The target is a DUF1844 domain-containing protein from Myxococcia, and the sequence used here may be just one domain of it. The site is mostly helical, with hydrophobic side chains interspersed among polar ones and some loop along one edge.

Target sequence: MKTEDKTNSNDSFPADEIPGINFSAFIFSLSHTANMQLEEAQNGGESGKAQLILAKQTIEILEMLKEKTQGNLERDEEKMLASLLFDLRMRFVEAKKKCI

The starting design is a 68-residue minibinder: NLMSENDIRKTLKAMLKVLKKNRRKTIRIARRLKKAGKSAKNQRKLLIALLPVIYLSIKIAIVKRKLA

Here is the predicted structure of the unmutated complex.
Amino acid sequence: MKTEDKTNSNDSFPADEIPGINFSAFIFSLSHTANMQLEEAQNGGESGKAQLILAKQTIEILEMLKEKTQGNLERDEEKMLASLLFDLRMRFVEAKKKCI
Amino acid sequence: NLMSENDIRKTLKAMLKVLKKNRRKTIRIARRLKKAGKSAKNQRKLLIALLPVIYLSIKIAIVKRKLA
Repeated sequence: MKTEDKTNSNDSFPADEIPGINFSAFIFSLSHTANMQLEEAQNGGESGKAQLILAKQTIEILEMLKEKTQGNLERDEEKMLASLLFDLRMRFVEAKKKCI
Repeated sequence: NLMSENDIRKTLKAMLKVLKKNRRKTIRIARRLKKAGKSAKNQRKLLIALLPVIYLSIKIAIVKRKLA
């Protein structure tokens, strides 16, 4: 993992005052989206099936991220991604069972 | 199940509808967080909420293109 050295020399730009997005925040936001879609899938019907498809696609993105980042994550990042995927996979199975 | 072209289009239309619903809900969350103030904690929460808005907007564009 490369050590960050934010050299913000003479520029005063508004984005410099806003906390940046790190990898953990990014994967958490994707998992949150997938969880929302799985929760909405409980409504069933065409809408529920569409939510399941979209949630599966978001889970697949997280799986791709795990593969593409293999050997390149901090320990906390790796544990978080694995935990998020485990939870999402379990919730997907449960939501699929409840979707008609 | 093997899907026909009509089944695929029906699924894409349903996906577009729910994507727009998901995005509206996510935008509501982001607006609430923006009103909560500009502390570093709240700004981080806002950025996390805004990422799904971008993601969902990209998916909406992709689905619309497939339906065109």

All structures and outcomes here are computed, and none has been measured. Binder helix 1 starts out against target M36 to E40 and E46 to L54. Helix 2 runs from the loop around target I21, past S29 and T33, to T58 and I61. Each variant is compared with the baseline, meaning the best design so far.

## Variant 1: Y55H

Modelled with the target, the Y55H variant is seemingly a weaker binder. Binder Y55, on helix 2, rests against target L30, T33, T58 and I61 and hydrogen bonds to T58. Histidine keeps only L30 and T33, probably because its smaller, more polar ring cannot reach as far. Nearby, binder K59 switches its hydrogen bond from target Q57 to T58, and binder K21 loses its salt bridge to target E40.

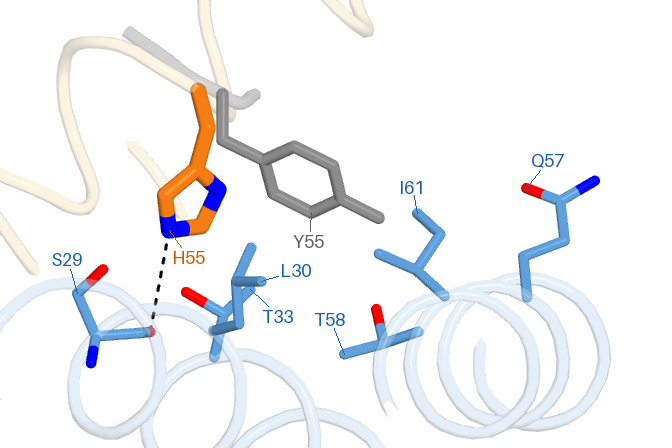
Y55H near target L30, T33, T58 and I61, with the old side chain gray, the new one orange and target residues blue. Throughout, dashed lines are the polar contacts of just the one model drawn; some don't hold up in repeat predictions, and the text doesn't count them.

## Variant 2: V18H

Checked in silico, V18H looks like a large downgrade. Binder V18, on helix 1, nestles against target S47, A50 and Q51. With histidine, the complex can no longer be modelled reliably. A plausible reading is that a polar ring is too bulky where the helices approach closely.

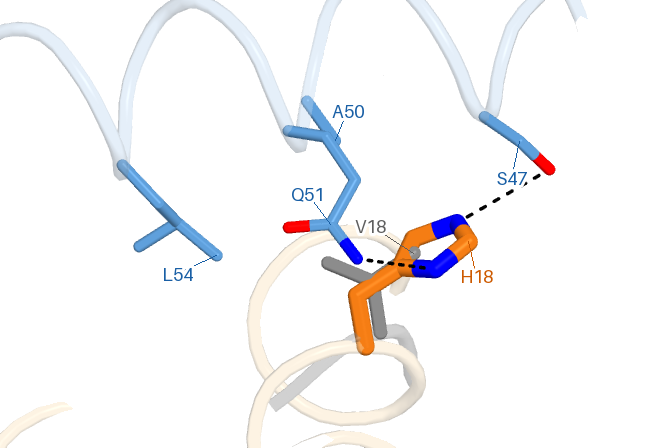
V18H with target S47, A50, Q51 and L54.

## Variant 3: I29E

I29E is predicted to make the binder bind better, and it enters the baseline. This helix 1 position only grazes target H32, before and after, so the contacts don't explain the gain. Glutamate may simply suit a peripheral spot beside a histidine better than a hydrophobic side chain does.

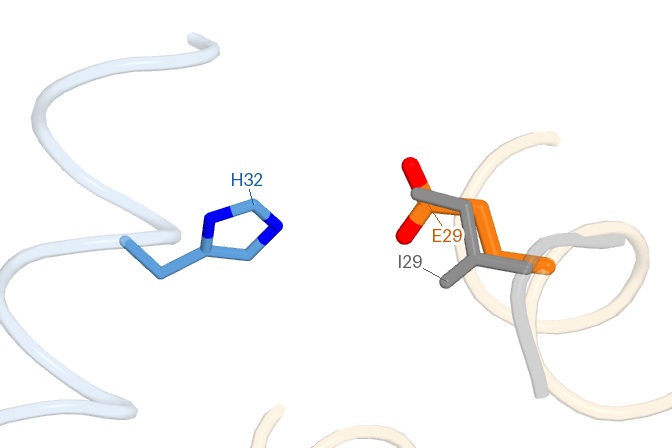
I29E beside target H32.

## Variant 4: Y55H

Tried on the baseline that carries E29, Y55H has a strongly unfavorable predicted effect on binding. Histidine now touches only target L30, giving up T33, I61 and all contact with T58. Binder V18 also slips off target A50. Seeing a loss in both backgrounds suggests that this patch needs tyrosine's reach.

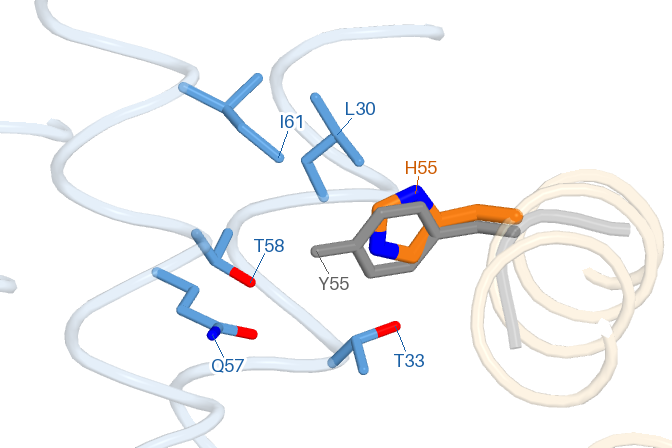
Y55H with target L30, T33, Q57, T58 and I61.

## Variant 5: K10N

The K10N variant is predicted to bind about as well as the baseline, which stays unchanged. Binder K10, on helix 1, formed a salt bridge with target E46 in the starting model, but in this baseline it only brushes that residue. Asparagine does the same, so the positive charge seems to contribute little.

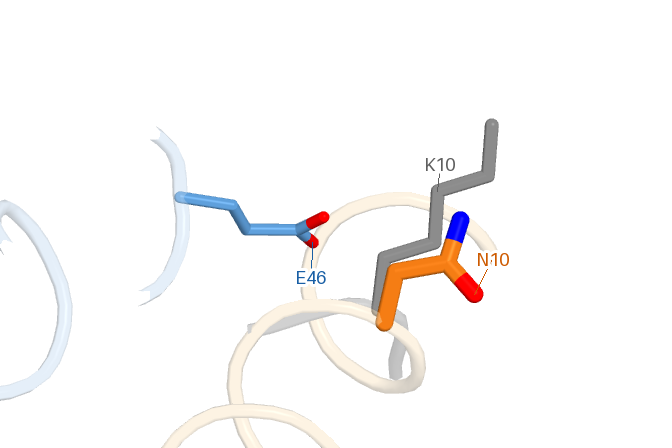
K10N beside target E46.

## Variant 6: K10R and Y55G

With K10R and Y55G together, the complex is expected to form far less readily. Arginine sits more firmly against target E46, but glycine leaves the L30, T33, T58 and I61 patch without its partner. Binder V18 loses target A50, binder I48 loses target A25, and binder R44 loses a hydrogen bond to the backbone of target G20. Given the histidine results, Y55G is the likelier cause, though the mutations are not separated.

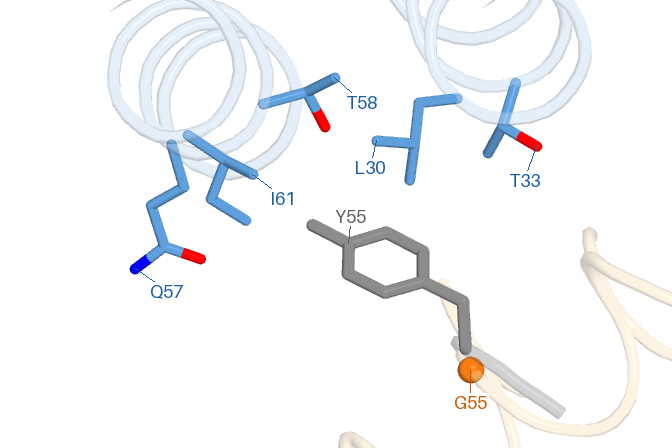
Y55G with target L30, T33, Q57, T58 and I61.

## Variant 7: Y55D

In the model, the Y55D variant appears to be a much weaker binder. It has no trustworthy placement on the target, so there are no new contacts to read. Aspartate is short and charged, and presumably can neither cover target L30 and I61 nor be buried comfortably beside them.

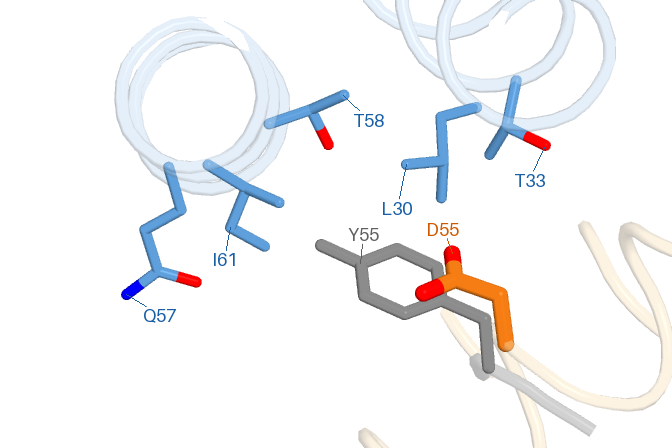
Y55D with target L30, T33, Q57, T58 and I61.

## Variant 8: V18T

V18T looks like a downgrade in predicted binding. Threonine is nearly valine's shape, with a hydroxyl replacing a methyl group. It keeps target Q51 and picks up L54, but leaves S47 and A50. Together with V18H, this suggests that the spot prefers a side chain that is both compact and nonpolar.

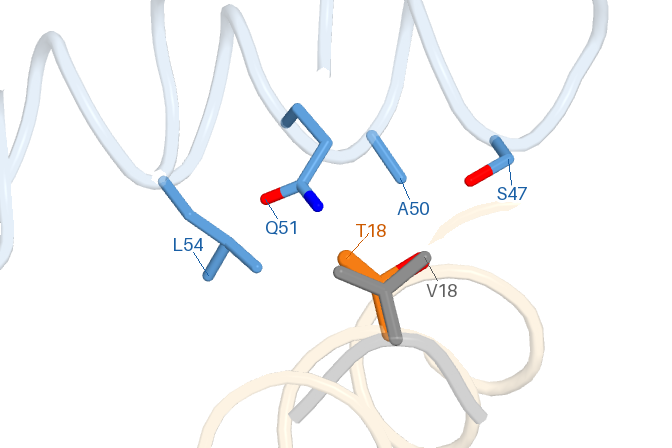
V18T with target S47, A50, Q51 and L54.

## Variant 9: D7E and K59Q

D7E and K59Q together are computed to improve binding, and both are carried forward. Binder position 7, on helix 1, has no lasting contact with the target as either acid. On helix 2, binder K59 hydrogen bonds to target Q57, whereas glutamine lightly touches Q37, L54, Q57 and T58. A neutral amide may suit these uncharged neighbors, but the contacts offer no clear explanation, and neither mutation can be credited alone.

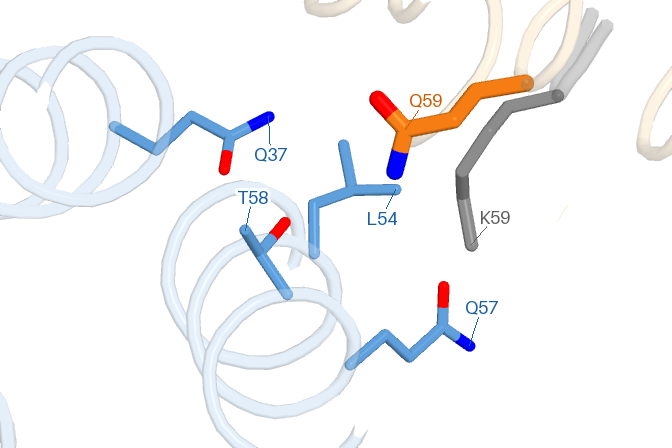
K59Q with target Q37, L54, Q57 and T58.

## Variant 10: E29W

The predicted effect of E29W on binding is unfavorable. In the current baseline, binder E29 hydrogen bonds to target H32, and tryptophan trades that bond for a ring lying against the histidine. Glutamate has now outdone both isoleucine and tryptophan, which suggests that this edge favors a polar side chain over a hydrophobic one.

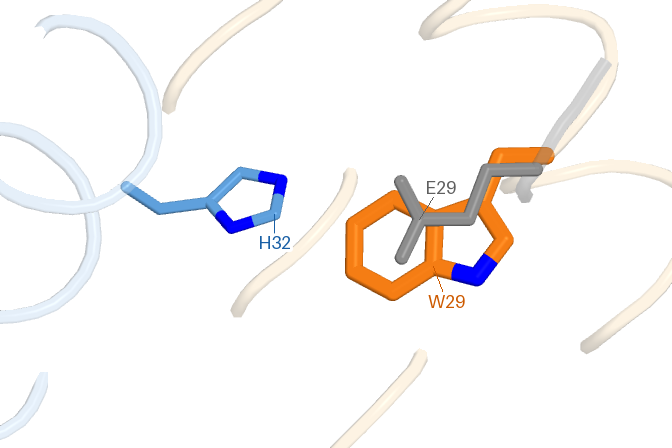
E29W beside target H32.

## Variant 11: N22F

The N22F variant is predicted to be a far weaker binder than the baseline. Binder N22, on helix 1, leans on target M36 and hydrogen bonds to target Q51. Phenylalanine cannot make that bond and lies against Q37 and E40 instead. Binder V18, K25 and L56 also lose target A50, M36 and T33, respectively, as though the ring were wedging the surfaces apart.

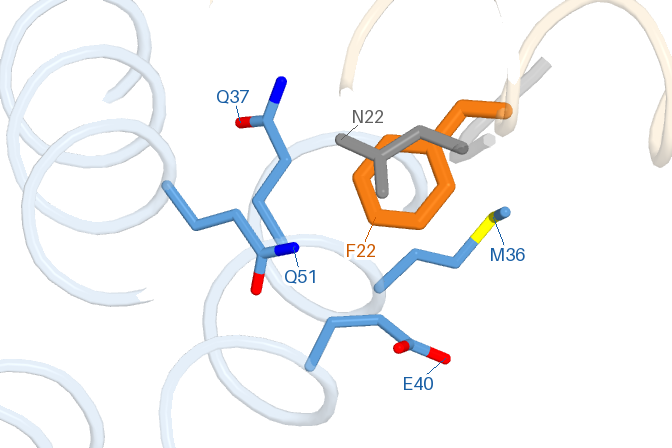
N22F with target M36, Q37, E40 and Q51.

## Variant 12: L19Y and L51H

Upon L19Y and L51H, the complex is predicted to form much less readily. In the baseline, binder L19 on helix 1 meets target L54, and binder L51 on helix 2 meets target I21 and S29. The double mutant yields no dependable model of the complex. Both mutations replace a leucine with a more polar ring, and either or both could be responsible.

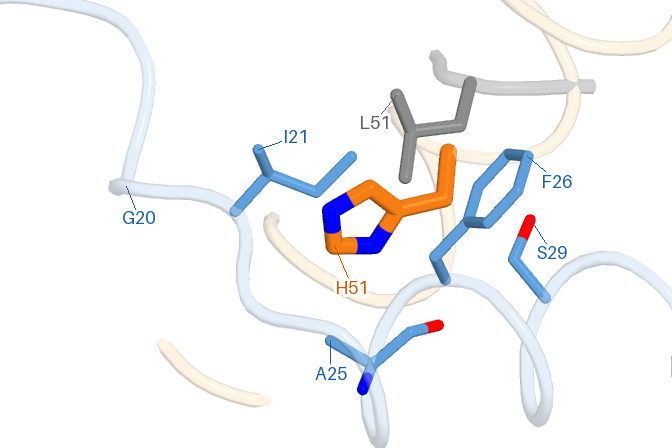
L51H with target G20, I21, A25, F26 and S29.

## Variant 13: T11S and L47I

Modelled in the complex, the variant with T11S and L47I seems a weaker binder. Binder position 11, on helix 1, skims target I53 either way. On helix 2, binder L47 contacts target I21, while isoleucine contacts P19 instead. Binder M15 also loses target A50 and I53. Even conservative changes can apparently disturb the fit, though the loss cannot be assigned to either one.

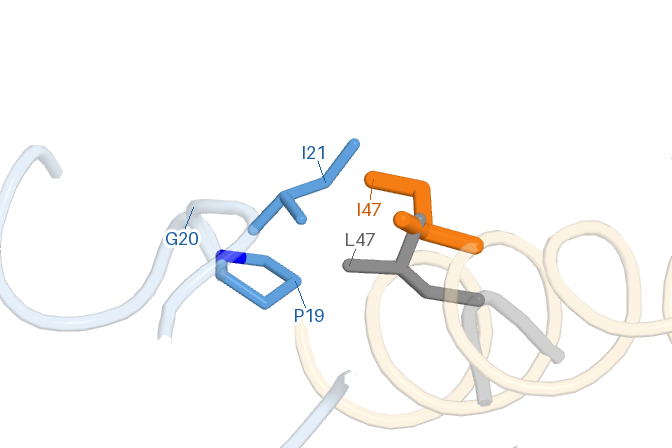
L47I with target P19, G20 and I21.

## Variant 14: L19F

In silico, L19F looks like a major downgrade. Binder L19 sits against target L54, and with phenylalanine there the binder finds no convincing position. Phenylalanine is still hydrophobic, so size or shape is the likely problem. L19Y may therefore have been enough to cause the earlier pair's loss, which leaves the effect of L51H unknown.

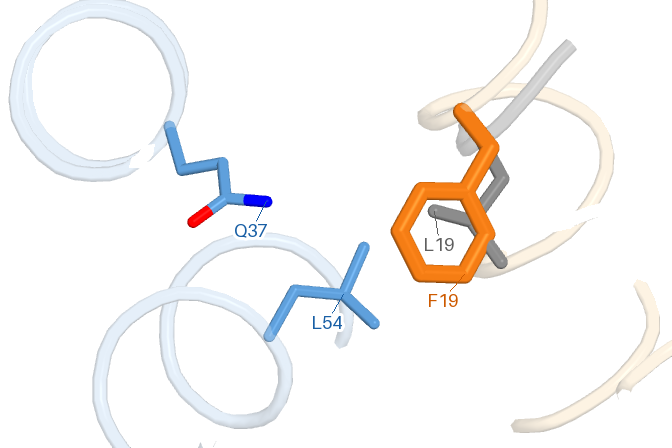
L19F with target Q37 and L54.

## Variant 15: Q43R and L46Y

Q43R and L46Y together are predicted to make the binder bind better, and both join the baseline. Neither helix 2 position keeps up a contact with the target, before or after. Nearby, binder R44 gains a hydrogen bond to target N22, while binder L47 loses target I21. The contacts leave the gain largely unexplained, and the two mutations are not tested separately.

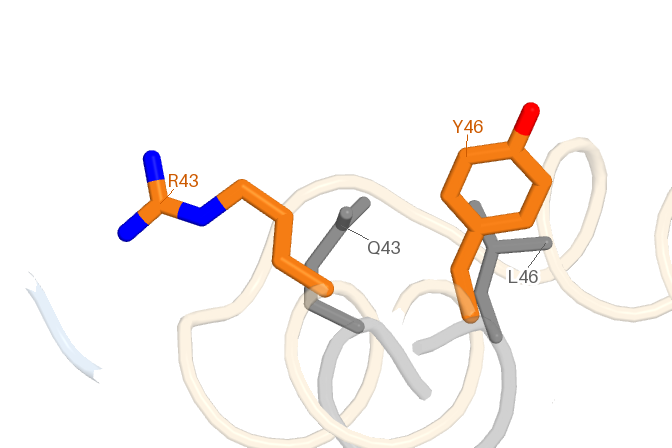
Q43R and L46Y, with no target residue close enough to be drawn.

## Variant 16: P52M

The computed effect of P52M on binding is favorable, and the mutation is kept. Binder P52, in helix 2, touches only target S29, while methionine extends across S29, H32 and T33. The longer side chain probably fills available space, and removing a proline may also regularize the helix.

Other contacts shift too. Binder R43 now hydrogen bonds to the backbone of target E17, and binder L47 meets target P19 and I21. The hydrogen bonds from binder E29 to target H32 and from binder R44 to target N22 disappear.

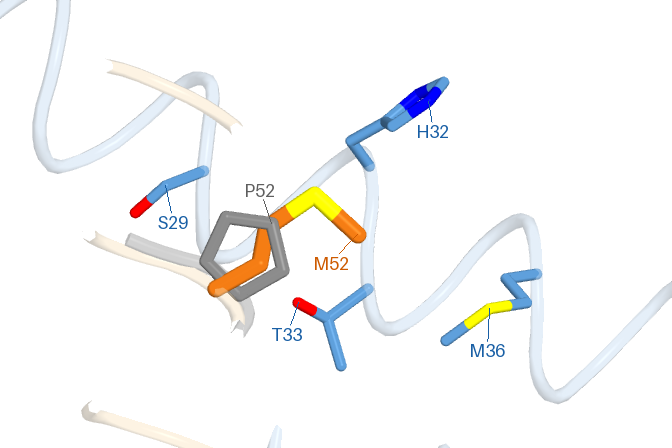
P52M with target S29, H32, T33 and M36, with the old binder laid onto the new pose.

## What the target wants

The best design overall carries D7E, I29E, Q43R, L46Y, P52M and K59Q. It is predicted to bind far better than the starting design, and its interface is modelled with confidence.

Final sequence: NLMSENEIRKTLKAMLKVLKKNRRKTIREARRLKKAGKSAKNRRKYLIALLMVIYLSIQIAIVKRKLA

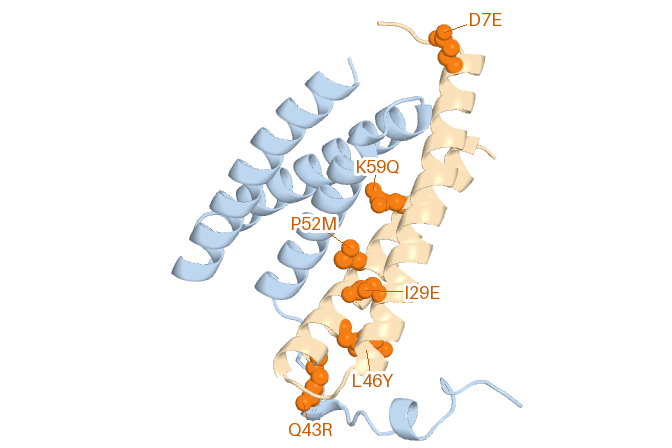
The whole final complex, with the target pale blue, the binder pale orange and the side chains that differ from the start as orange spheres.

On binder helix 2, the predictions favor tyrosine at 55, covering target L30, T33, T58 and I61 and hydrogen bonding to T58. They prefer methionine to proline at 52, against target S29, H32 and T33. Binder L47, I48 and L51 continue the hydrophobic face toward the target's loop. In the final model, binder R43 meets target E17 and P19, and binder Y46 meets target F13, though their separate contributions are unknown.

On helix 1, the predictions favor a compact nonpolar side chain at 18, leucine at 19 against target L54, and a small hydrogen-bonding residue such as asparagine at 22. Binder M15 covers target A50, I53 and L54, while binder K21 and K25 form salt bridges with target E40, but none of these three was varied. At the edges, glutamate is favored at 29, and position 10 tolerates losing its charge.

In these models, the changes to avoid are smaller or charged residues at binder 55, polar ones at 18, aromatic rings at 18, 19 or 22, and hydrophobic bulk at 29.